Fitting a minibinder to a Cyclobacterium oxidase-family protein

A leucine sits on one of the target's helices, a greasy side chain among polar neighbours: asparagine, histidines and serine. It lies at the heart of the site covered by a 66-residue minibinder. The target is a pyridoxamine 5'-phosphate oxidase Alr4036 family FMN-binding domain-containing protein from Cyclobacterium.

Target sequence: MLFTASSSQKEVWSIIKNHLHLGASDPKHPFHFVNLCTLDGDQPDSRYVVLREVNAALQLFIYTDSRSEKIAQINKNPNVSLLFYHAEERCQVKINGKANIVSNTEIHKEHWKSIQKDAQKGYQSILAPKTTVSRPEEGWEQKSDFQSKNFSVISILPDQIECLQLDRRGHLRIAFDKVKNNWIPAWLVP

Starting binder: SVTDEFSKSDLIALIMIIMRRPLGSKKDQKKFKKKLSKMSSDELRSLYRRLLKQRWEEAGDYDYYD

The two are predicted to dock like this:
Amino acid sequence: MLFTASSSQKEVWSIIKNHLHLGASDPKHPFHFVNLCTLDGDQPDSRYVVLREVNAALQLFIYTDSRSEKIAQINKNPNVSLLFYHAEERCQVKINGKANIVSNTEIHKEHWKSIQKDAQKGYQSILAPKTTVSRPEEGWEQKSDFQSKNFSVISILPDQIECLQLDRRGHLRIAFDKVKNNWIPAWLVP
Amino acid sequence: SVTDEFSKSDLIALIMIIMRRPLGSKKDQKKFKKKLSKMSSDELRSLYRRLLKQRWEEAGDYDYYD
């Protein structure tokens, strides 16, 4: 379990932040792959993304192809949800917040440089993600120039974090709501 | 570097999360945590970075965006 009924709200907060940081920095951590939910008008849309960075201000960073549907959706409606699950510890973490496509050229450049050249190849596909093809391999054609024009950085600023800890002796639910610059904790009915 | 911002207690907590599964038993976890508490912040940062480097090497092929 990540936390128990005897854990203080401050202890839970510290534990969840540490697991989020490791989600970004440890590729084997269960929070490394996360479900990102976006809005396509009134329709929810979702997919797995990779958690790339979590900074001290709890901004979360993900990378994507600029031509992807999630970019257009976020530009129209920045409200997003992230859903994490730690299967071994049986703990779900939900983060609600607003997404922003990073426009600062220096920040974009720093993130592009931080990924390995093999990972950079994923952004060199000639065809956009989800383009219909006759055979699977027809979507693999790539440019060899390693430019970052199809690379986008999404920054997510949380406004709510909710944790559900499953426990045979009684499940636990806690929420953290951002009010101005403070995170206000509350135990909830699971 | 985000690692330079972590306190000694933060570094110990992060290392214990990584090492929980490799160590297995609660007894071995408690023994290892006691060992970490005797280390300097610089030693803990070096250990943390080395553990992460090893985990990236073990993961092999990297993450692909969506």
């Amino acid at each position: 379990m990540l936390f128990t009924a005897s854990s203080s709200q401050k202890e839970v907060w510290s534990i969840i932040k540490n697991h989020l940081h490791l989600g970004a920095s440890d590729p084997k951590h269960p929070f490394h792959f996360v479900n990102l939910c976006t809005l396509d008008g009134d329709q929810p849309d979702s997919r797995y993304v990779v958690l790339r960075e979590v900074n001290a201000a709890l901004q979360l960073f993900i990378y994507t192809d600029s031509r992807s549907e999630k970019i257009a959706q976020i530009n129209k409606n920045p409200n997003v949800s992230l859903l994490f699950y730690h299967a071994e510890e049986r703990c779900q973490v939900k983060i609600n917040g607003k997404a922003n496509i990073v426009s600062n050229t220096e920040i974009h450049k720093e993130h592009w440089k931080s990924i390995q050249k093999d990972a950079q190849k994923g952004y060199q596909s000639i065809l956009a993600p989800k383009t219909t093809v006759s055979r699977p391999e027809e979507g693999w054609e790539q440019k060899s120039d390693f430019q970052s024009k199809n690379f986008s950085v999404i920054s997510i600023l949380p406004d709510q974090i909710e944790c559900l800890q499953l426990d045979r002796r009684g499940h636990l639910r806690i929420a953290f709501d951002k009010v101005k610059n403070n995170w206000i904790p509350a135990w909830l009915v699971p | 570097s985000v690692t330079d911002e972590f306190s000694k207690s933060d570094l110990i907590a992060l290392i214990m999360i990584i090492m929980r599964r490799p160590l297995g038993s609660k007894k071995d976890q408690k023994k290892f945590k006691k060992k970490l508490s005797k280390m300097s912040s610089d030693e803990l940062r070096s250990l943390y970075r080395r553990l992460l480097k090893q985990r990236w090497e073990e993961a092999g092929d990297y993450d692909y965006y969506d």

That leucine is target L22, and the binder surrounds it with L14, I17 and I18 from its first helix and Y48 from its third. The third helix continues past target S25 to K28, and the binder's acidic tail reaches target R47, R52 and K70. However plausible they look, all the structures and binding effects here are computed, not measured. Each variant makes substitutions in the running best, which at first is the starting binder.

With A to Q at position 13, D to Y at position 61 and Y to A at position 65, the binder is predicted to hold the target more tightly. On the first helix, A13 only grazes target N18, whereas the longer glutamine hydrogen bonds to target S14 and N18 and rests against target I15. Nearby, binder D10 gains a hydrogen bond to target N18, and binder I17 reaches target I15. In the tail, Y61 makes only glancing contacts, and A65 gives up the tyrosine's hydrogen bond to the backbone of target G122. The glutamine looks the likeliest contributor, though it is not tested alone. All three substitutions are carried forward.

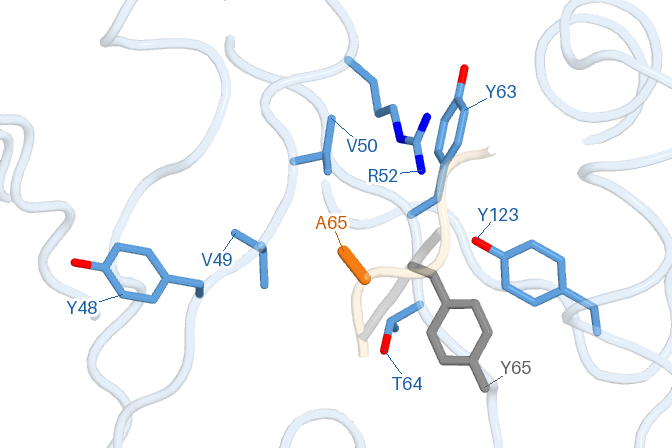
Y to A at position 65 near target Y63 and Y123, with the old side chain gray, the new one orange and target residues blue. Each close-up shows one of several predicted models, with close polar atoms joined by dashes; the description keeps to bonds found in a majority of the models.

With W to R at position 56, predicted binding improves. Both side chains, on the third helix, hydrogen bond to the backbone of target S25 and lie against target P27, and arginine loses the contact with target H32. The contacts do not explain the gain. R56 joins the running best.

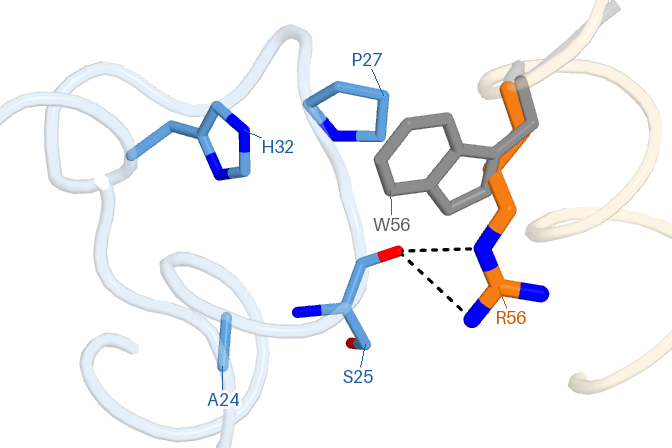
W to R at position 56, beside target S25, P27 and H32.

Modelled binding after Y to Q at position 48, L to K at position 52 and D to E at position 63 is far weaker. In the running best, Y48 covers target L22 and hydrogen bonds to target S25, L52 lies against target S25 and D26, and the tail's D63 forms a salt bridge with target R52. The variant cannot be placed reliably, so its contacts are unknown. Stripping hydrophobic surface from the third helix may be the cost, and the running best stays.

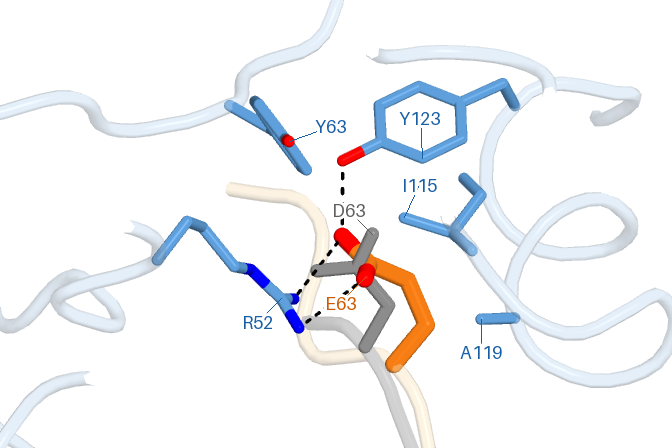
D to E at position 63, with target R52 and A119.

For the variant with L to N at position 14, Y to F at position 61 and Y to R at position 64, predicted affinity falls far below the running best. N14 still meets target N18 and L22, but offers the leucine a polar amide. Position 61 has no lasting contact either way, while R64 gains a hydrogen bond to the backbone of target G122. Elsewhere, binder Y48 loses its hydrogen bond and binder D63 its salt bridge, which may outweigh that gain.

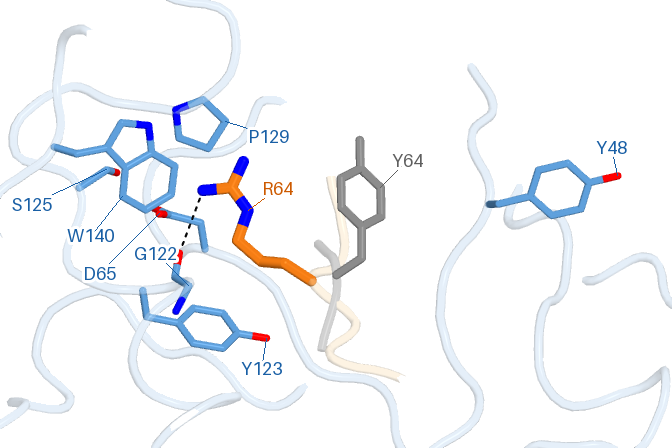
Y to R at position 64, with target Y48, G122 and Y123.

Introduced into the binder, I to M at position 17, R to A at position 21 and Y to L at position 64 give a lower computed affinity. Methionine keeps the isoleucine's contacts with target I15, N18, H19 and L22, and the other substitutions remove only light touches, including one on target E88. Binder Y48 again loses its bond to target S25. That loss or methionine's greater flexibility could be responsible, and nothing is kept.

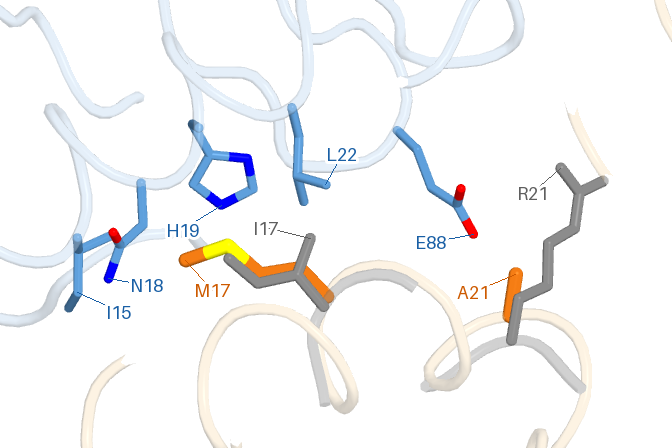
I to M at position 17 and R to A at position 21, with target I15, H19, L22 and E88.

With V to T at position 2, Y to W at position 48 and R to M at position 55, the binder is expected to bind far less tightly. No trustworthy bound arrangement emerges. Beforehand, V2 in the opening loop touches target N55 and A56, and binder R55 pairs with target D26. Methionine cannot make that salt bridge, and tryptophan may fit poorly where tyrosine spans target L22 and S25.

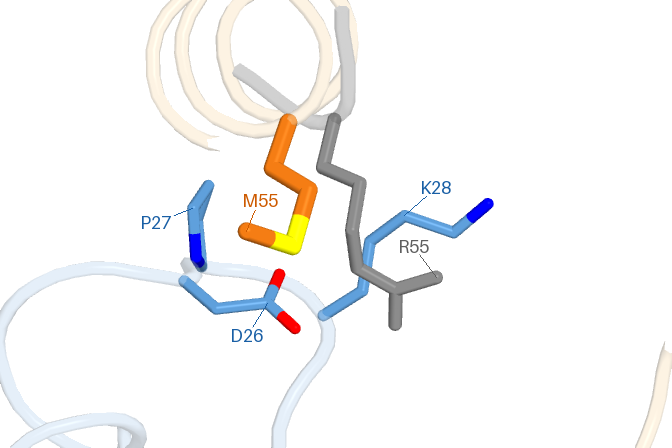
R to M at position 55, overlaid on the running best's pose beside target D26, P27 and K28.

With D to E at position 10, I to L at position 18 and R to N at position 20, predicted binding weakens sharply. All three lie on the first helix. L18 still covers target L22, but E10 loses the hydrogen bond to target N18, and the short, neutral N20 loses the salt bridge to target E89. Those polar losses are the natural suspects.

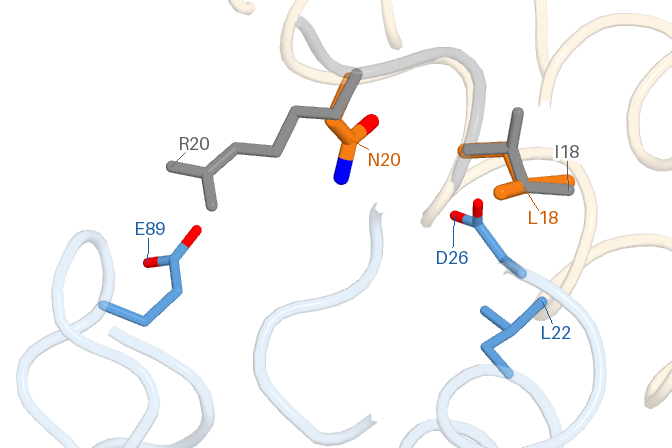
I to L at position 18 and R to N at position 20, with target L22, D26 and E89.

Computed binding after D to T at position 10, R to T at position 20 and R to A at position 56 is much weaker. The links to target N18 and E89 disappear again. A56 still touches target P27, but a methyl group cannot hydrogen bond to the backbone of target S25. Binder Q13 and I17 also slip off target I15, so the damage may be spread across both helices.

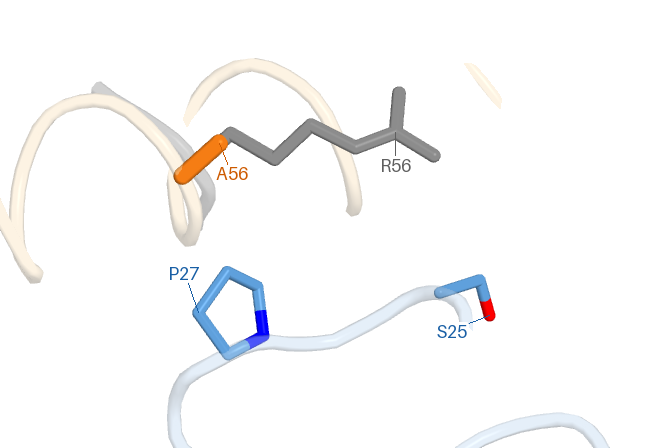
R to A at position 56, beside target S25 and P27.

For the variant with E to Q at position 5, L to S at position 14 and Y to F at position 61, modelled affinity drops steeply from the running best. Positions 5 and 61 have little or no contact before or after. The small, polar S14 only brushes target N18 and L22, where leucine sits snugly, and binder D10 loses its hydrogen bond. Position 14 is the most plausible cause.

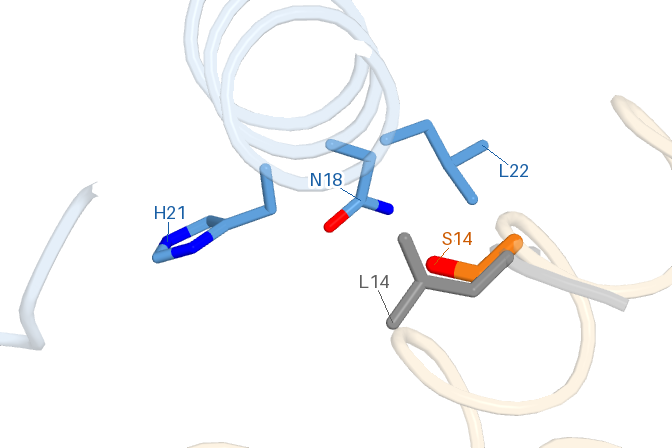
L to S at position 14, with target N18, H21 and L22.

Introduced together, E to K at position 5, L to Y at position 14 and E to Q at position 58 severely compromise predicted affinity. The variant has no dependable placement to inspect. Tyrosine may be too large for the leucine's spot against target N18 and L22, and neutral glutamine cannot keep the salt bridge from binder E58 to target K28.

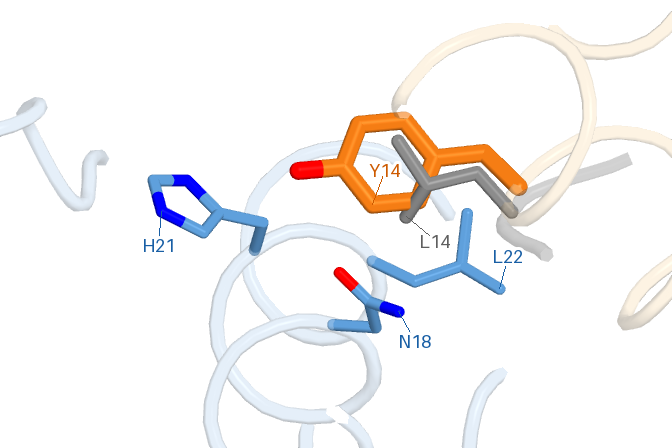
L to Y at position 14, with target N18, H21 and L22.

With F to L at position 6, Q to N at position 13 and A to L at position 65, the modelled binder grips the target far less tightly. L6 scarcely reaches target H21, on which phenylalanine rests, and N13, one carbon shorter than glutamine, loses the hydrogen bonds to target S14 and N18. In the tail, L65 trades target Y123 for target F33, Y48, V49 and V50, and binder Y62 gains a hydrogen bond to target R52. Extra tail contact apparently does not make up for the losses near the first helix.

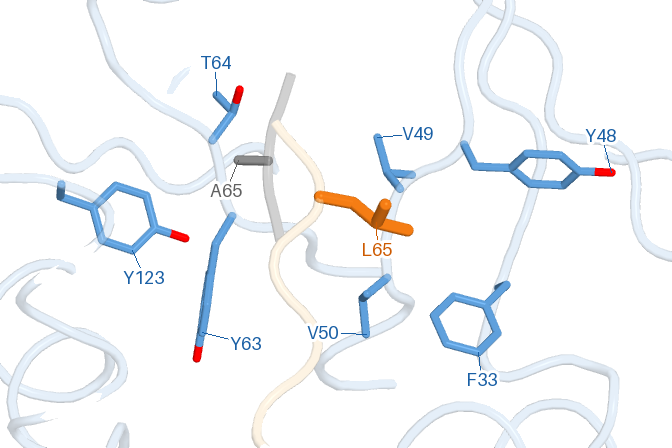
A to L at position 65, with target F33, Y48, V49, V50 and Y123.

With V to Y at position 2, D to T at position 10 and Y to L at position 48, computed binding weakens. Y2 leaves target N55 and A56 to hydrogen bond with target H21. T10 loses the bond to target N18, and L48 holds neither target L22 nor S25, suggesting that this position needs the tyrosine's reach and hydroxyl as well as its greasiness.

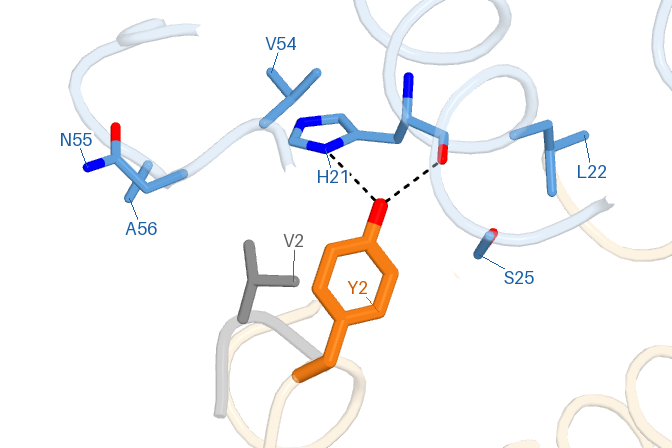
V to Y at position 2, with target H21, N55 and A56.

Predicted binding after L to N at position 14 is far weaker. Here the substitution stands alone. Asparagine keeps contact with target N18 and L22 and even adds a hydrogen bond to the former, while binder Y48 loses its bond to target S25. The likely lesson is that the cluster around target L22 needs a nonpolar partner here: burying an amide costs its bonds to water, and a new hydrogen bond need not repay that.

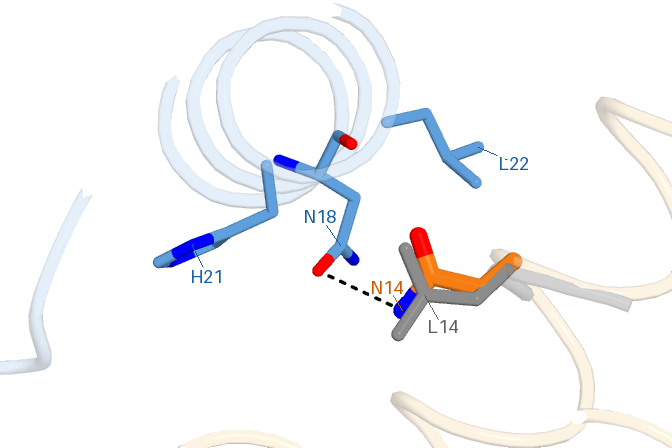
L to N at position 14, with target N18, H21 and L22.

For the variant with Q to N at position 13, R to Y at position 21 and R to I at position 56, expected affinity falls far short of the running best. Y21 settles against target E88, but N13 again misses the glutamine's hydrogen bonds, and binder D10 loses its own. I56 keeps target P27 without bonding to target S25. Packing alone seems a poor replacement for these polar links.

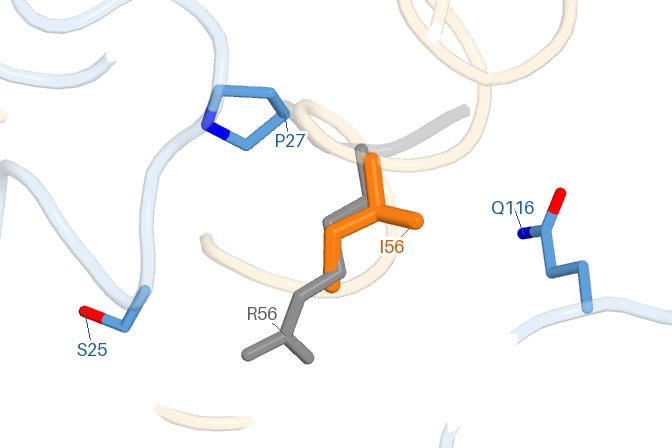
R to I at position 56, with target S25, P27 and Q116.

Introduced into the binder, D to N at position 10, Q to I at position 13 and A to L at position 59 give a greatly reduced predicted affinity. N10 preserves the hydrogen bond to target N18, and L59 on the third helix adds target K28 to the existing contact with target P27. Isoleucine cannot make the glutamine's hydrogen bonds, and binder I17 loses target I15 and N18. Suspicion again falls on position 13.

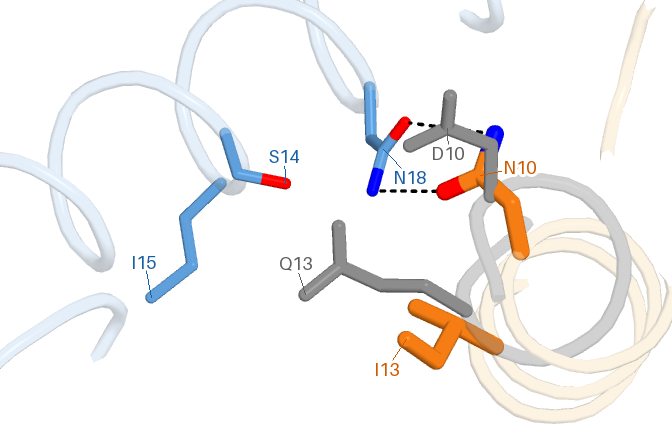
Q to I at position 13 and D to N at position 10, with target S14, I15 and N18.

With D to N at position 10, L to A at position 52 and D to S at position 66, the binder is predicted to bind much less tightly. Its position on the target is uncertain. Alanine removes most of the side chain lying against target S25 and D26, and serine lacks the charged side chain that D66 offers target K70. Either could matter.

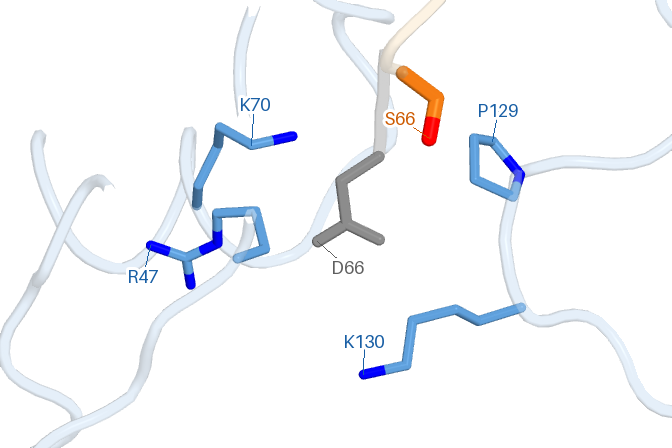
D to S at position 66, with target R47 and K70.

With V to I at position 2, R to K at position 21 and L to I at position 52, modelled binding improves. The slightly larger I2 keeps target N55 and A56 and also reaches target H21. K21 forms a salt bridge with target E88, which arginine only skims, and I52 retains the contacts with target S25 and D26. Adding contacts while preserving each position's chemistry plausibly explains the gain, though no substitution can be credited separately. This becomes the running best.

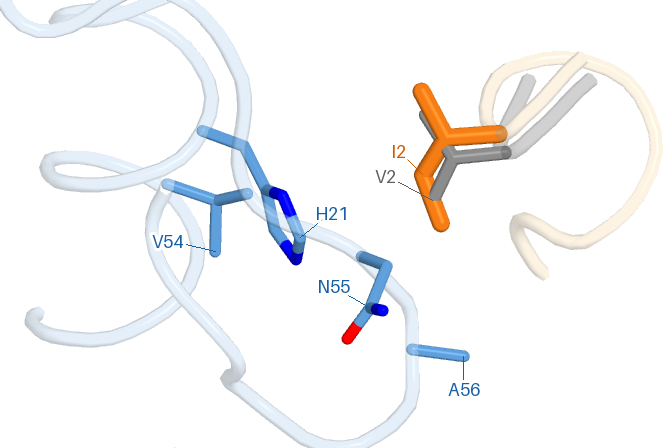
V to I at position 2, with target H21, N55 and A56.

Computed binding after F to W at position 6 is far weaker. Tryptophan in this loop still lies on target H21, but binder I2 loses target A56 and binder D10 loses its hydrogen bond to target N18. The larger ring probably displaces its neighbours, and phenylalanine stays.

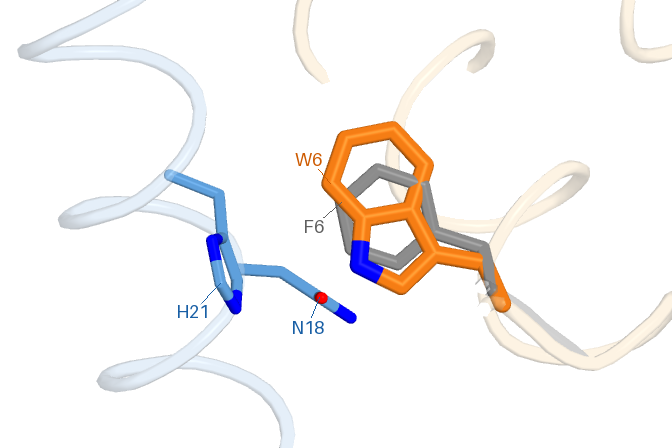
F to W at position 6, with target N18 and H21.

The best design overall carries I2, Q13, K21, I52, R56, Y61 and A65. It is predicted to bind far better than the starting binder, with a confidently modelled interface.

Final binder: SITDEFSKSDLIQLIMIIMRKPLGSKKDQKKFKKKLSKMSSDELRSLYRRLIKQRREEAGYYDYAD

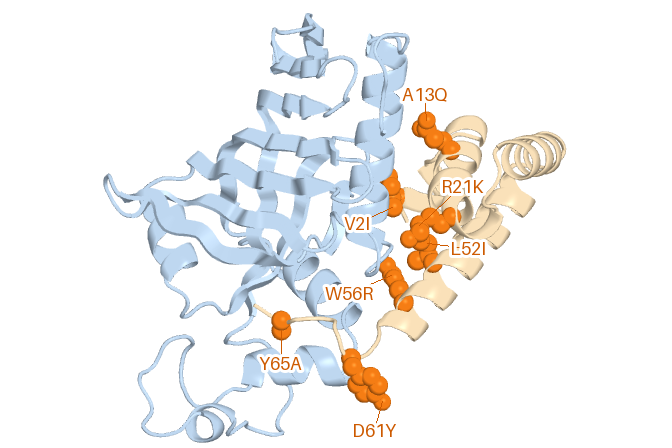
The whole final complex, with the target pale blue, the binder pale orange and side chains that differ from the start as orange spheres.

The predictions favor a close-fitting hydrophobic cluster around target L22, built from binder L14, I17, I18 and Y48, with the tyrosine also bonding to target S25. Leucine at position 14 has the most direct support. Beside this cluster, target H21 suits phenylalanine at binder position 6, with isoleucine at position 2 alongside.

Around that core, they favor polar side chains of matching length: binder D10 and Q13 for target N18, and binder R56 for the backbone of target S25. Opposite charges line the edges, with binder R20 and K21 facing target E89 and E88, and binder R55, E58 and D63 facing target D26, K28 and R52. Apart from R56, the evidence for these comes from combined substitutions and is less certain.

The things to avoid are a polar or oversized residue at position 14, a larger ring at position 6, a shorter side chain at position 13, and replacing the tyrosine at position 48. New contacts fare best in these predictions when they leave the cluster around target L22 and its neighbouring hydrogen bonds intact.